# Side-chain swaps in a nanobody designed against a Bacilli methyltransferase

The target is a SAM-dependent methyltransferase from Bacilli, possibly a single domain of the enzyme. The site is a patch of β-strands, edged by loops and a helix, that mixes hydrophobic and polar side chains. The binder is a 121-residue nanobody. All structures and effects described here come from computation, not experiment.

Target sequence: EEGEVIALIKPQFEAGREAVGKNGIVRDAQTHQKILEDILSFAAQGGYDVLEVSYSPITGGEGNIEFLAHLRKVPESGTINSAINMAEVVSNAHEQFDHK

Starting nanobody: QVQLVESGGGLVQAGGSLRLSCAASGYTDSIFWMGWFRQAPGKEREGVAAMVTSGNAALYADSVKGRFTISRDKGKNTVYLQMDSLKPEDTATYYCAADLRVLSPKGNDQWGQGTQVTVSS

Numbering is sequential along each chain and follows no antibody scheme. Target residues are always labelled as such; all others belong to the nanobody. Each mutant is built on and compared with the baseline, the best design so far.

## F32D, W33G and S54R

In CDR1, F32 lies against target E52, S54, L68 and H70, while W33 hydrogen-bonds to target S54 and the Y55 backbone and rests on target Y55 and P57. S54 of CDR2 grazes target I6 and H70. The combined substitution is predicted to reduce affinity sharply. No reliable pose emerges. Removing both aromatic rings probably strips away much of the binding surface, although the swaps cannot be separated.

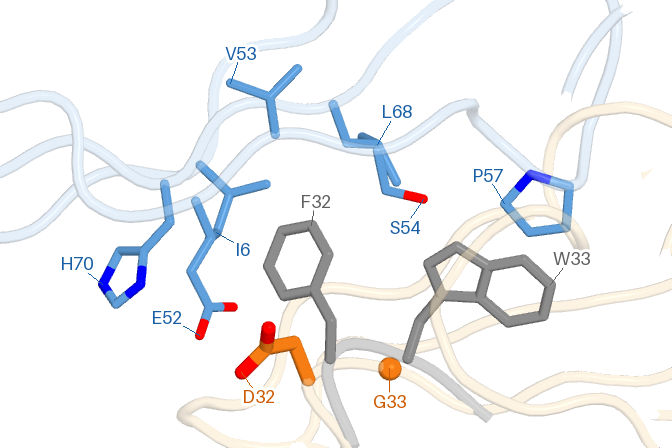
F32D and W33G, with the mutant laid onto the earlier pose near target E52, S54, P57 and H70 (old side chains gray, new ones orange, target blue). Dashes in these pictures mark polar contacts in a single prediction; the description keeps to bonds found in a majority of the models.

## D99K

D99 of CDR3 hydrogen-bonds to target S54. It seems that the D99K variant binds more strongly in the model, and it becomes the baseline. Lysine gives up the bond and lies along target S54 and Y55. Its longer chain may fit better, and shedding a negative charge may suit this acidic target. Elsewhere, F32 loses target L68, and E44 shifts from target K100 to H99.

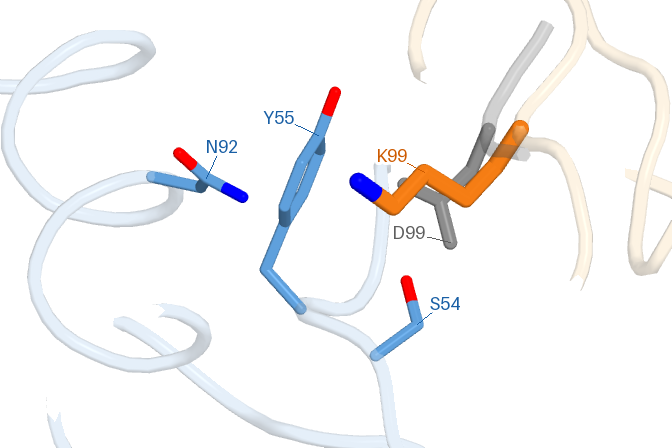
D99K beside target S54, Y55 and N92.

## F32I and N108W

F32 covers target E52, S54 and H70, and N108 of CDR3 brushes target E88 and N92. Carrying F32I and N108W, the modelled complex appears far less stable. It has no dependable pose. Branched isoleucine may be a poor substitute for a flat ring, but the bulky tryptophan could also be responsible.

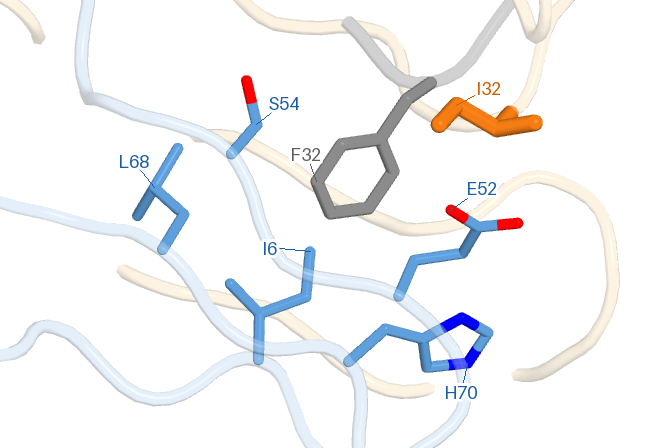
F32I among target E52, S54, L68 and H70.

## K99Q, R101K and V102A

K99 lies along target S54 and Y55. R101 touches target E52 and hydrogen-bonds to target H70. V102 contacts target E52 and A83, bonding to the former through its backbone. Taken together, these swaps appear binding-neutral in the prediction and are not kept. Q99 makes only glancing contact and K101 loses target H70, while A102 keeps the backbone bond and touches target A83 and I84. The lost contacts may matter little, unless the swaps offset one another.

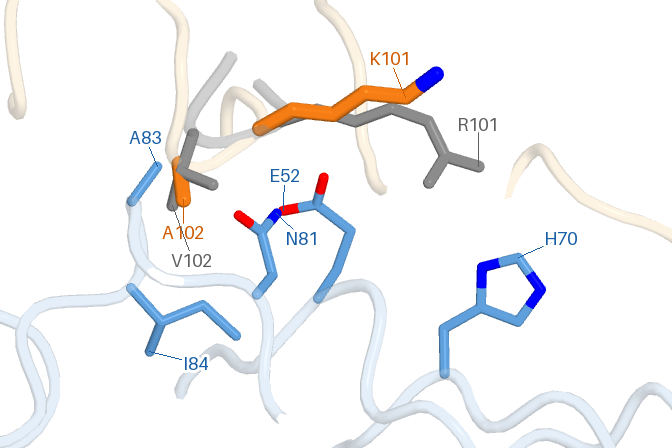
V102A and R101K near target E52, H70, A83 and I84.

## G55T, A57Y and G107P

G55 and A57 in CDR2 and G107 in CDR3 have no lasting contact with the target. The triple substitution enhances predicted affinity and is carried forward. T55 and Y57 both settle against target I6, while P107 stays clear. Covering this hydrophobic strand residue is a plausible gain, though proline could also help by stiffening CDR3.

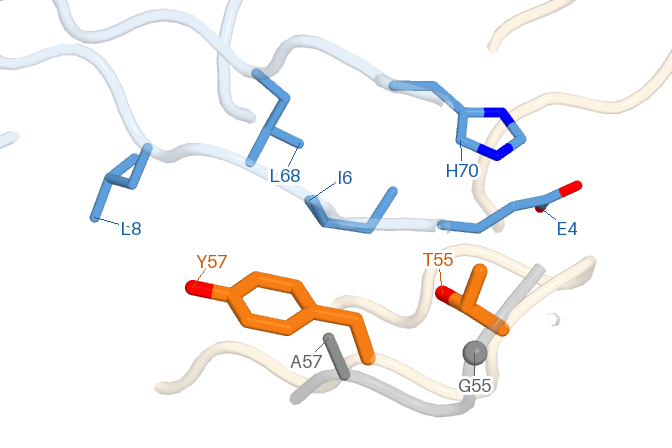
A57Y and G55T near target E4, I6 and L8.

## V102A

V102 now touches target E52, A83 and I84 and retains its backbone bond. The V102A variant seems to bind about as strongly as the baseline in the model, so valine stays. Alanine preserves the bond and the contacts with target A83 and I84, suggesting that valine's extra methyl groups add little.

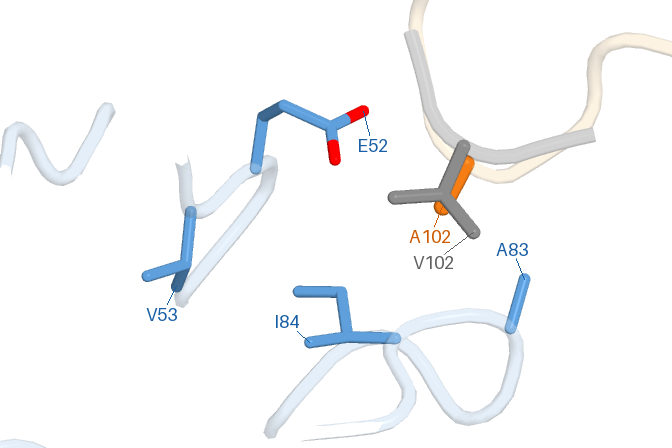
V102A beside target E52, A83 and I84.

## S54P, P107Y and N108D

S54 skims target H70, P107 has no steady partner, and N108 skims target N92. With these swaps, the computed complex appears as stable as the baseline, which stands. P54 rests on target H70, Y107 just reaches target E88 and N92, and D108 makes no lasting contact. K99 loses target S54. These positions seem peripheral, with small gains and losses perhaps cancelling.

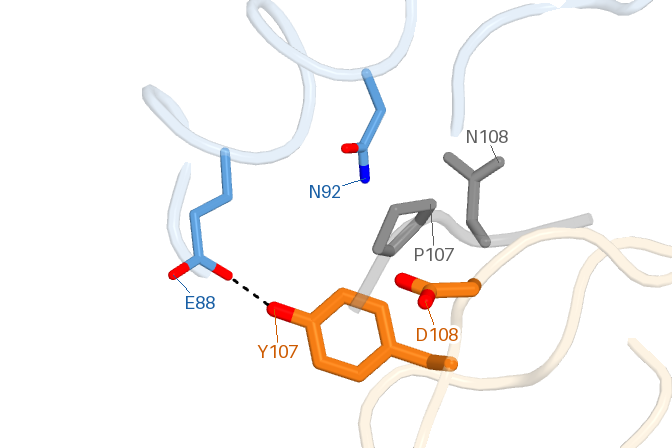
P107Y and N108D near target E88 and N92, with the old binder laid onto the new pose.

## M34V and L103N

Neither M34 in CDR1 nor L103 in CDR3 engages the target steadily. As a pair, M34V and L103N are predicted to favor binding, and both enter the baseline. N103 hydrogen-bonds to the target's loop residue N81, so an amide may suit this polar edge better than leucine. V34 makes no contact, but an indirect contribution remains possible.

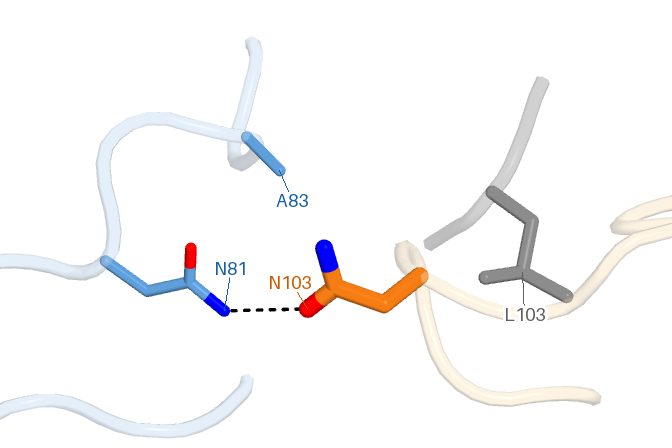
L103N beside target N81 and A83.

## K99I

K99 runs alongside target S54 and Y55. The K99I substitution reduces predicted affinity and is discarded. Isoleucine holds only target Y55. Since glutamine was tolerated in an earlier combination, the likely problem is a branched, nonpolar side chain, more than the missing charge.

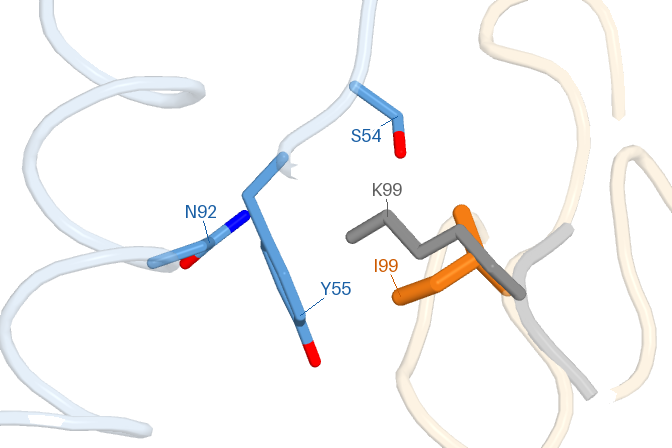
K99I near target S54, Y55 and N92.

## R101G and D109A

R101 forms a salt bridge with target E52 and a hydrogen bond with target H70, while D109 of CDR3 bonds to target Y55. It seems that the double variant binds about as strongly in the model, and the baseline is retained. All these bonds vanish, along with side-chain packing of K99 on target S54 and V102 on target E52. Polar pairs may gain little over contact with water, but the contacts alone do not explain such tolerance.

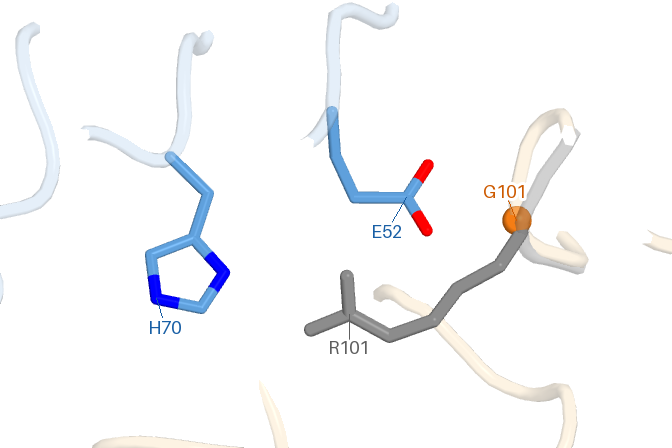
R101G near target E52 and H70.

## V102A

In the baseline containing N103, V102 still meets target E52, A83 and I84. Carrying V102A, the predicted complex appears equally stable, and the swap is not adopted. The backbone bond persists while R101 loses its salt bridge, again suggesting that the bridge is dispensable.

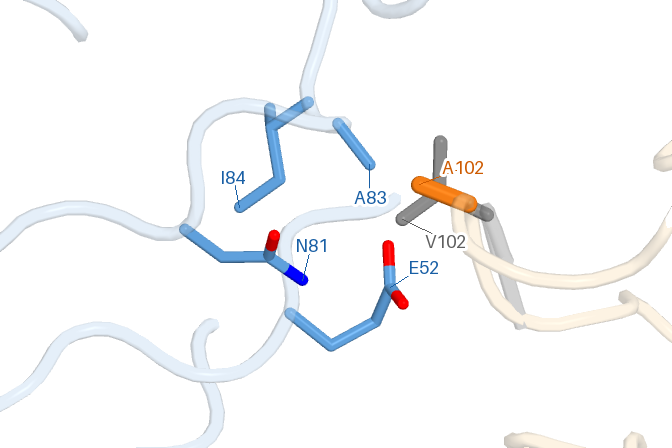
V102A among target E52, N81, A83 and I84.

## N56G

N56 sits between T55 and Y57 without a steady target contact. Taken on its own, N56G appears binding-neutral in the model and is left out. Glycine has no partner either, so this side chain probably lies outside the interface.

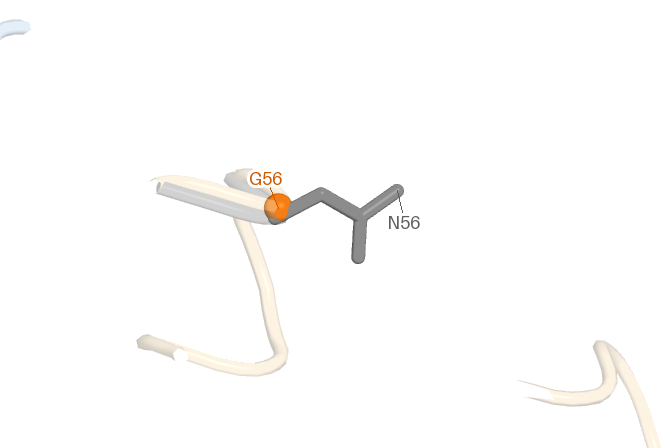
N56G, with no target residue close enough to draw.

## Y57H and V102A

Y57 rests on target I6, and V102 on target E52, A83 and I84. The paired substitution is neutral with respect to predicted affinity and is not retained. H57 still covers target I6, A102 keeps its backbone bond, and framework W111 picks up target Q96. A smaller ring apparently suffices at position 57.

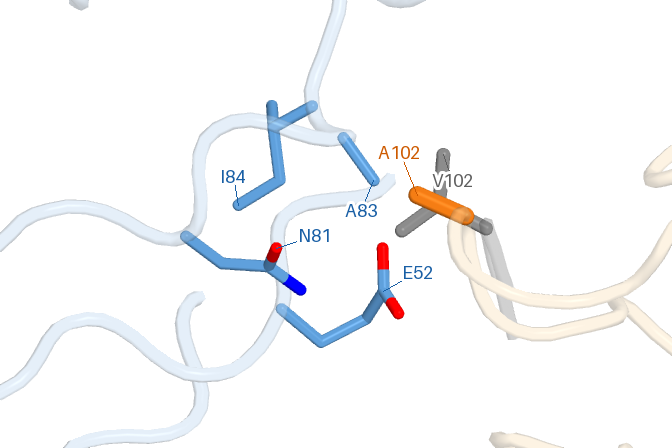
V102A, from the mutant also carrying Y57H, near target E52, A83 and I84.

## N108G

N108 has no persistent target contact in this baseline. The N108G variant is expected to bind about as strongly, so asparagine remains. Glycine also makes no contact, consistent with a position that contributes little.

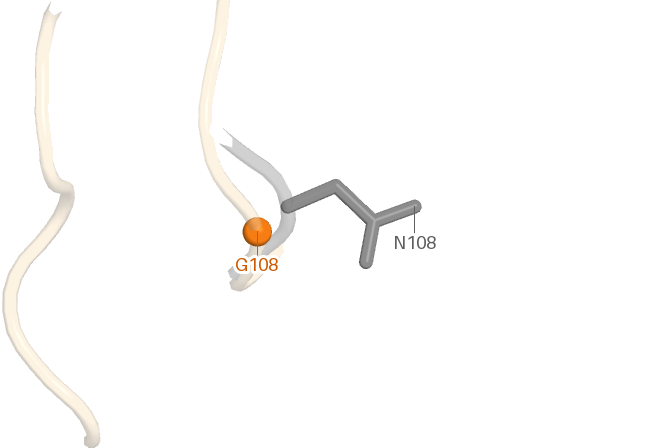
N108G, with no target residue within drawing range.

## F32W and N103S

F32 spans target E52, S54 and H70, and N103 bonds to target N81. With F32W and N103S, the modelled complex appears less stable, and the pair is rejected. W32 extends to target V53 and L68, but S103 loses its partner and R101 its salt bridge. The larger ring may disturb the fit, or serine may be too short. Either way, broader contact does not ensure improvement.

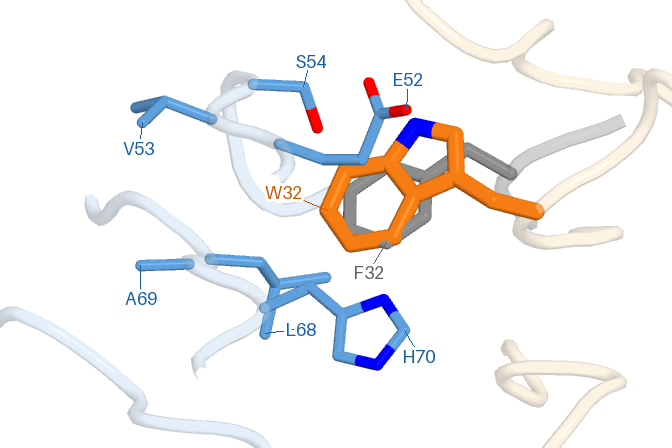
F32W against target E52, V53, S54, L68 and H70.

## F32R

The F32 ring lies across target E52, S54 and H70. By itself, F32R is predicted to disfavor binding strongly. No convincing pose is found. Although target E52 offers an opposite charge, flexible arginine probably cannot replace a nonpolar ring against these strands.

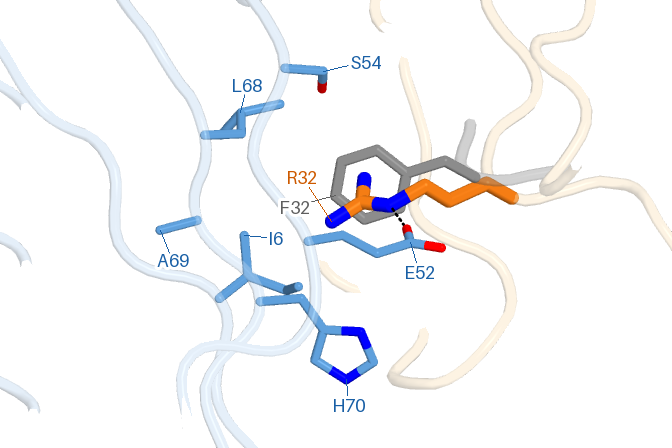
F32R near target E52, S54, L68 and H70.

## F32L and N103K

Here the swaps replace the ring over target E52, S54 and H70 and the amide bonded to target N81. The double substitution greatly reduces predicted affinity. L32 touches only target E52, and K103 finds no steady partner. Hydrophobicity alone may be insufficient at position 32, though the lost bond could share the blame.

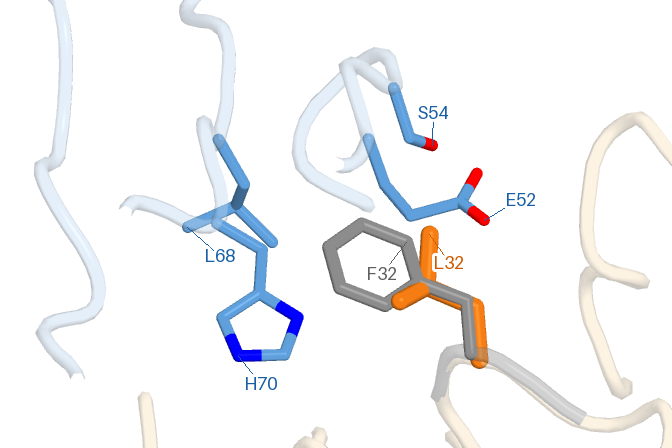
F32L near target E52, S54, L68 and H70.

## Y57E and V102A

Y57 covers target I6, while V102 adjoins target E52, A83 and I84. This variant seems to bind about as strongly in the model, leaving the baseline unchanged. E57 lies against target I6 and hydrogen-bonds to its backbone. A102 keeps its own backbone bond, and the R101 salt bridge is lost. Position 57 apparently does not need a ring to reach its partner.

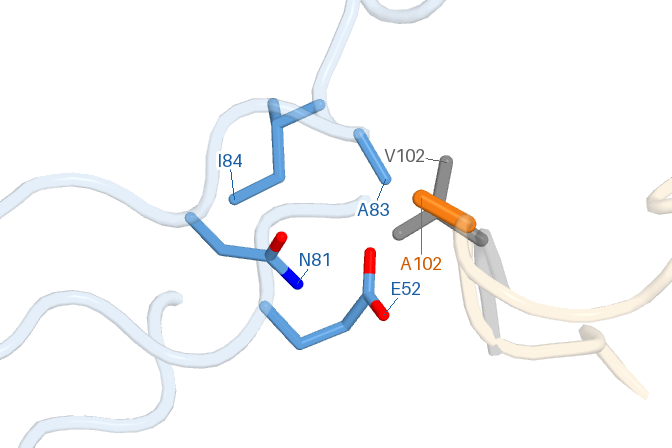
V102A, from the mutant also carrying Y57E, near target E52, A83 and I84.

## F32H

F32 sits on target E52, S54 and H70. Carrying F32H, the computed complex appears much less stable. Histidine keeps target E52 and gains a hydrogen bond to target S54, but loses target H70. The new bond seems not to compensate for a smaller, more polar ring.

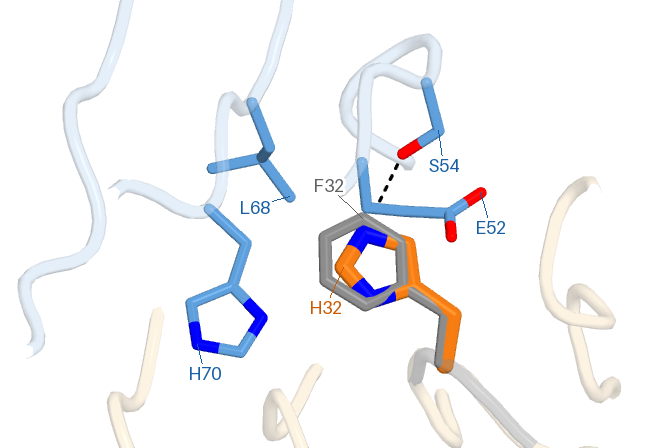
F32H among target E52, S54, L68 and H70.

## The resulting design and what the target favors

The best design combines M34V, G55T, A57Y, D99K, L103N and G107P. It is predicted to bind far better than the starting nanobody, with moderate confidence in its interface.

Final nanobody: QVQLVESGGGLVQAGGSLRLSCAASGYTDSIFWVGWFRQAPGKEREGVAAMVTSTNYALYADSVKGRFTISRDKGKNTVYLQMDSLKPEDTATYYCAAKLRVNSPKPNDQWGQGTQVTVSS

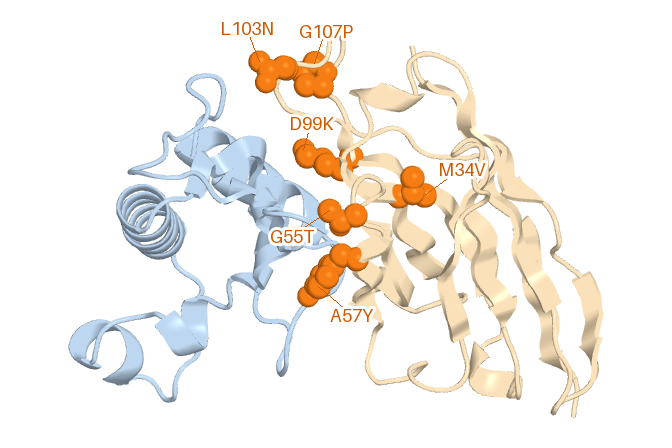
The final complex, with the target pale blue, the binder pale orange and the changed side chains as orange spheres.

Above all, the predictions favor phenylalanine at position 32, over target E52, S54 and H70. Arginine and histidine are each very costly there, and every combination replacing F32 also fares worse. W33 bonds and packs along target S54, Y55 and P57 and is prudent to keep, although it is never changed alone.

Around this core, the models favor lysine at 99 over aspartate or isoleucine, with glutamine apparently tolerated. They also favor CDR2 side chains that reach target I6, where position 57 accepts tyrosine, histidine or glutamate, and asparagine at 103 facing target N81. Both preferences rest on combined swaps. Position 102 bonds through its backbone and takes valine or alanine, while 56, 101, 108 and 109 accept smaller residues with little predicted change. The main things to avoid are trading the F32 ring for a charge or hydrogen bond, and placing a branched hydrophobic residue at 99.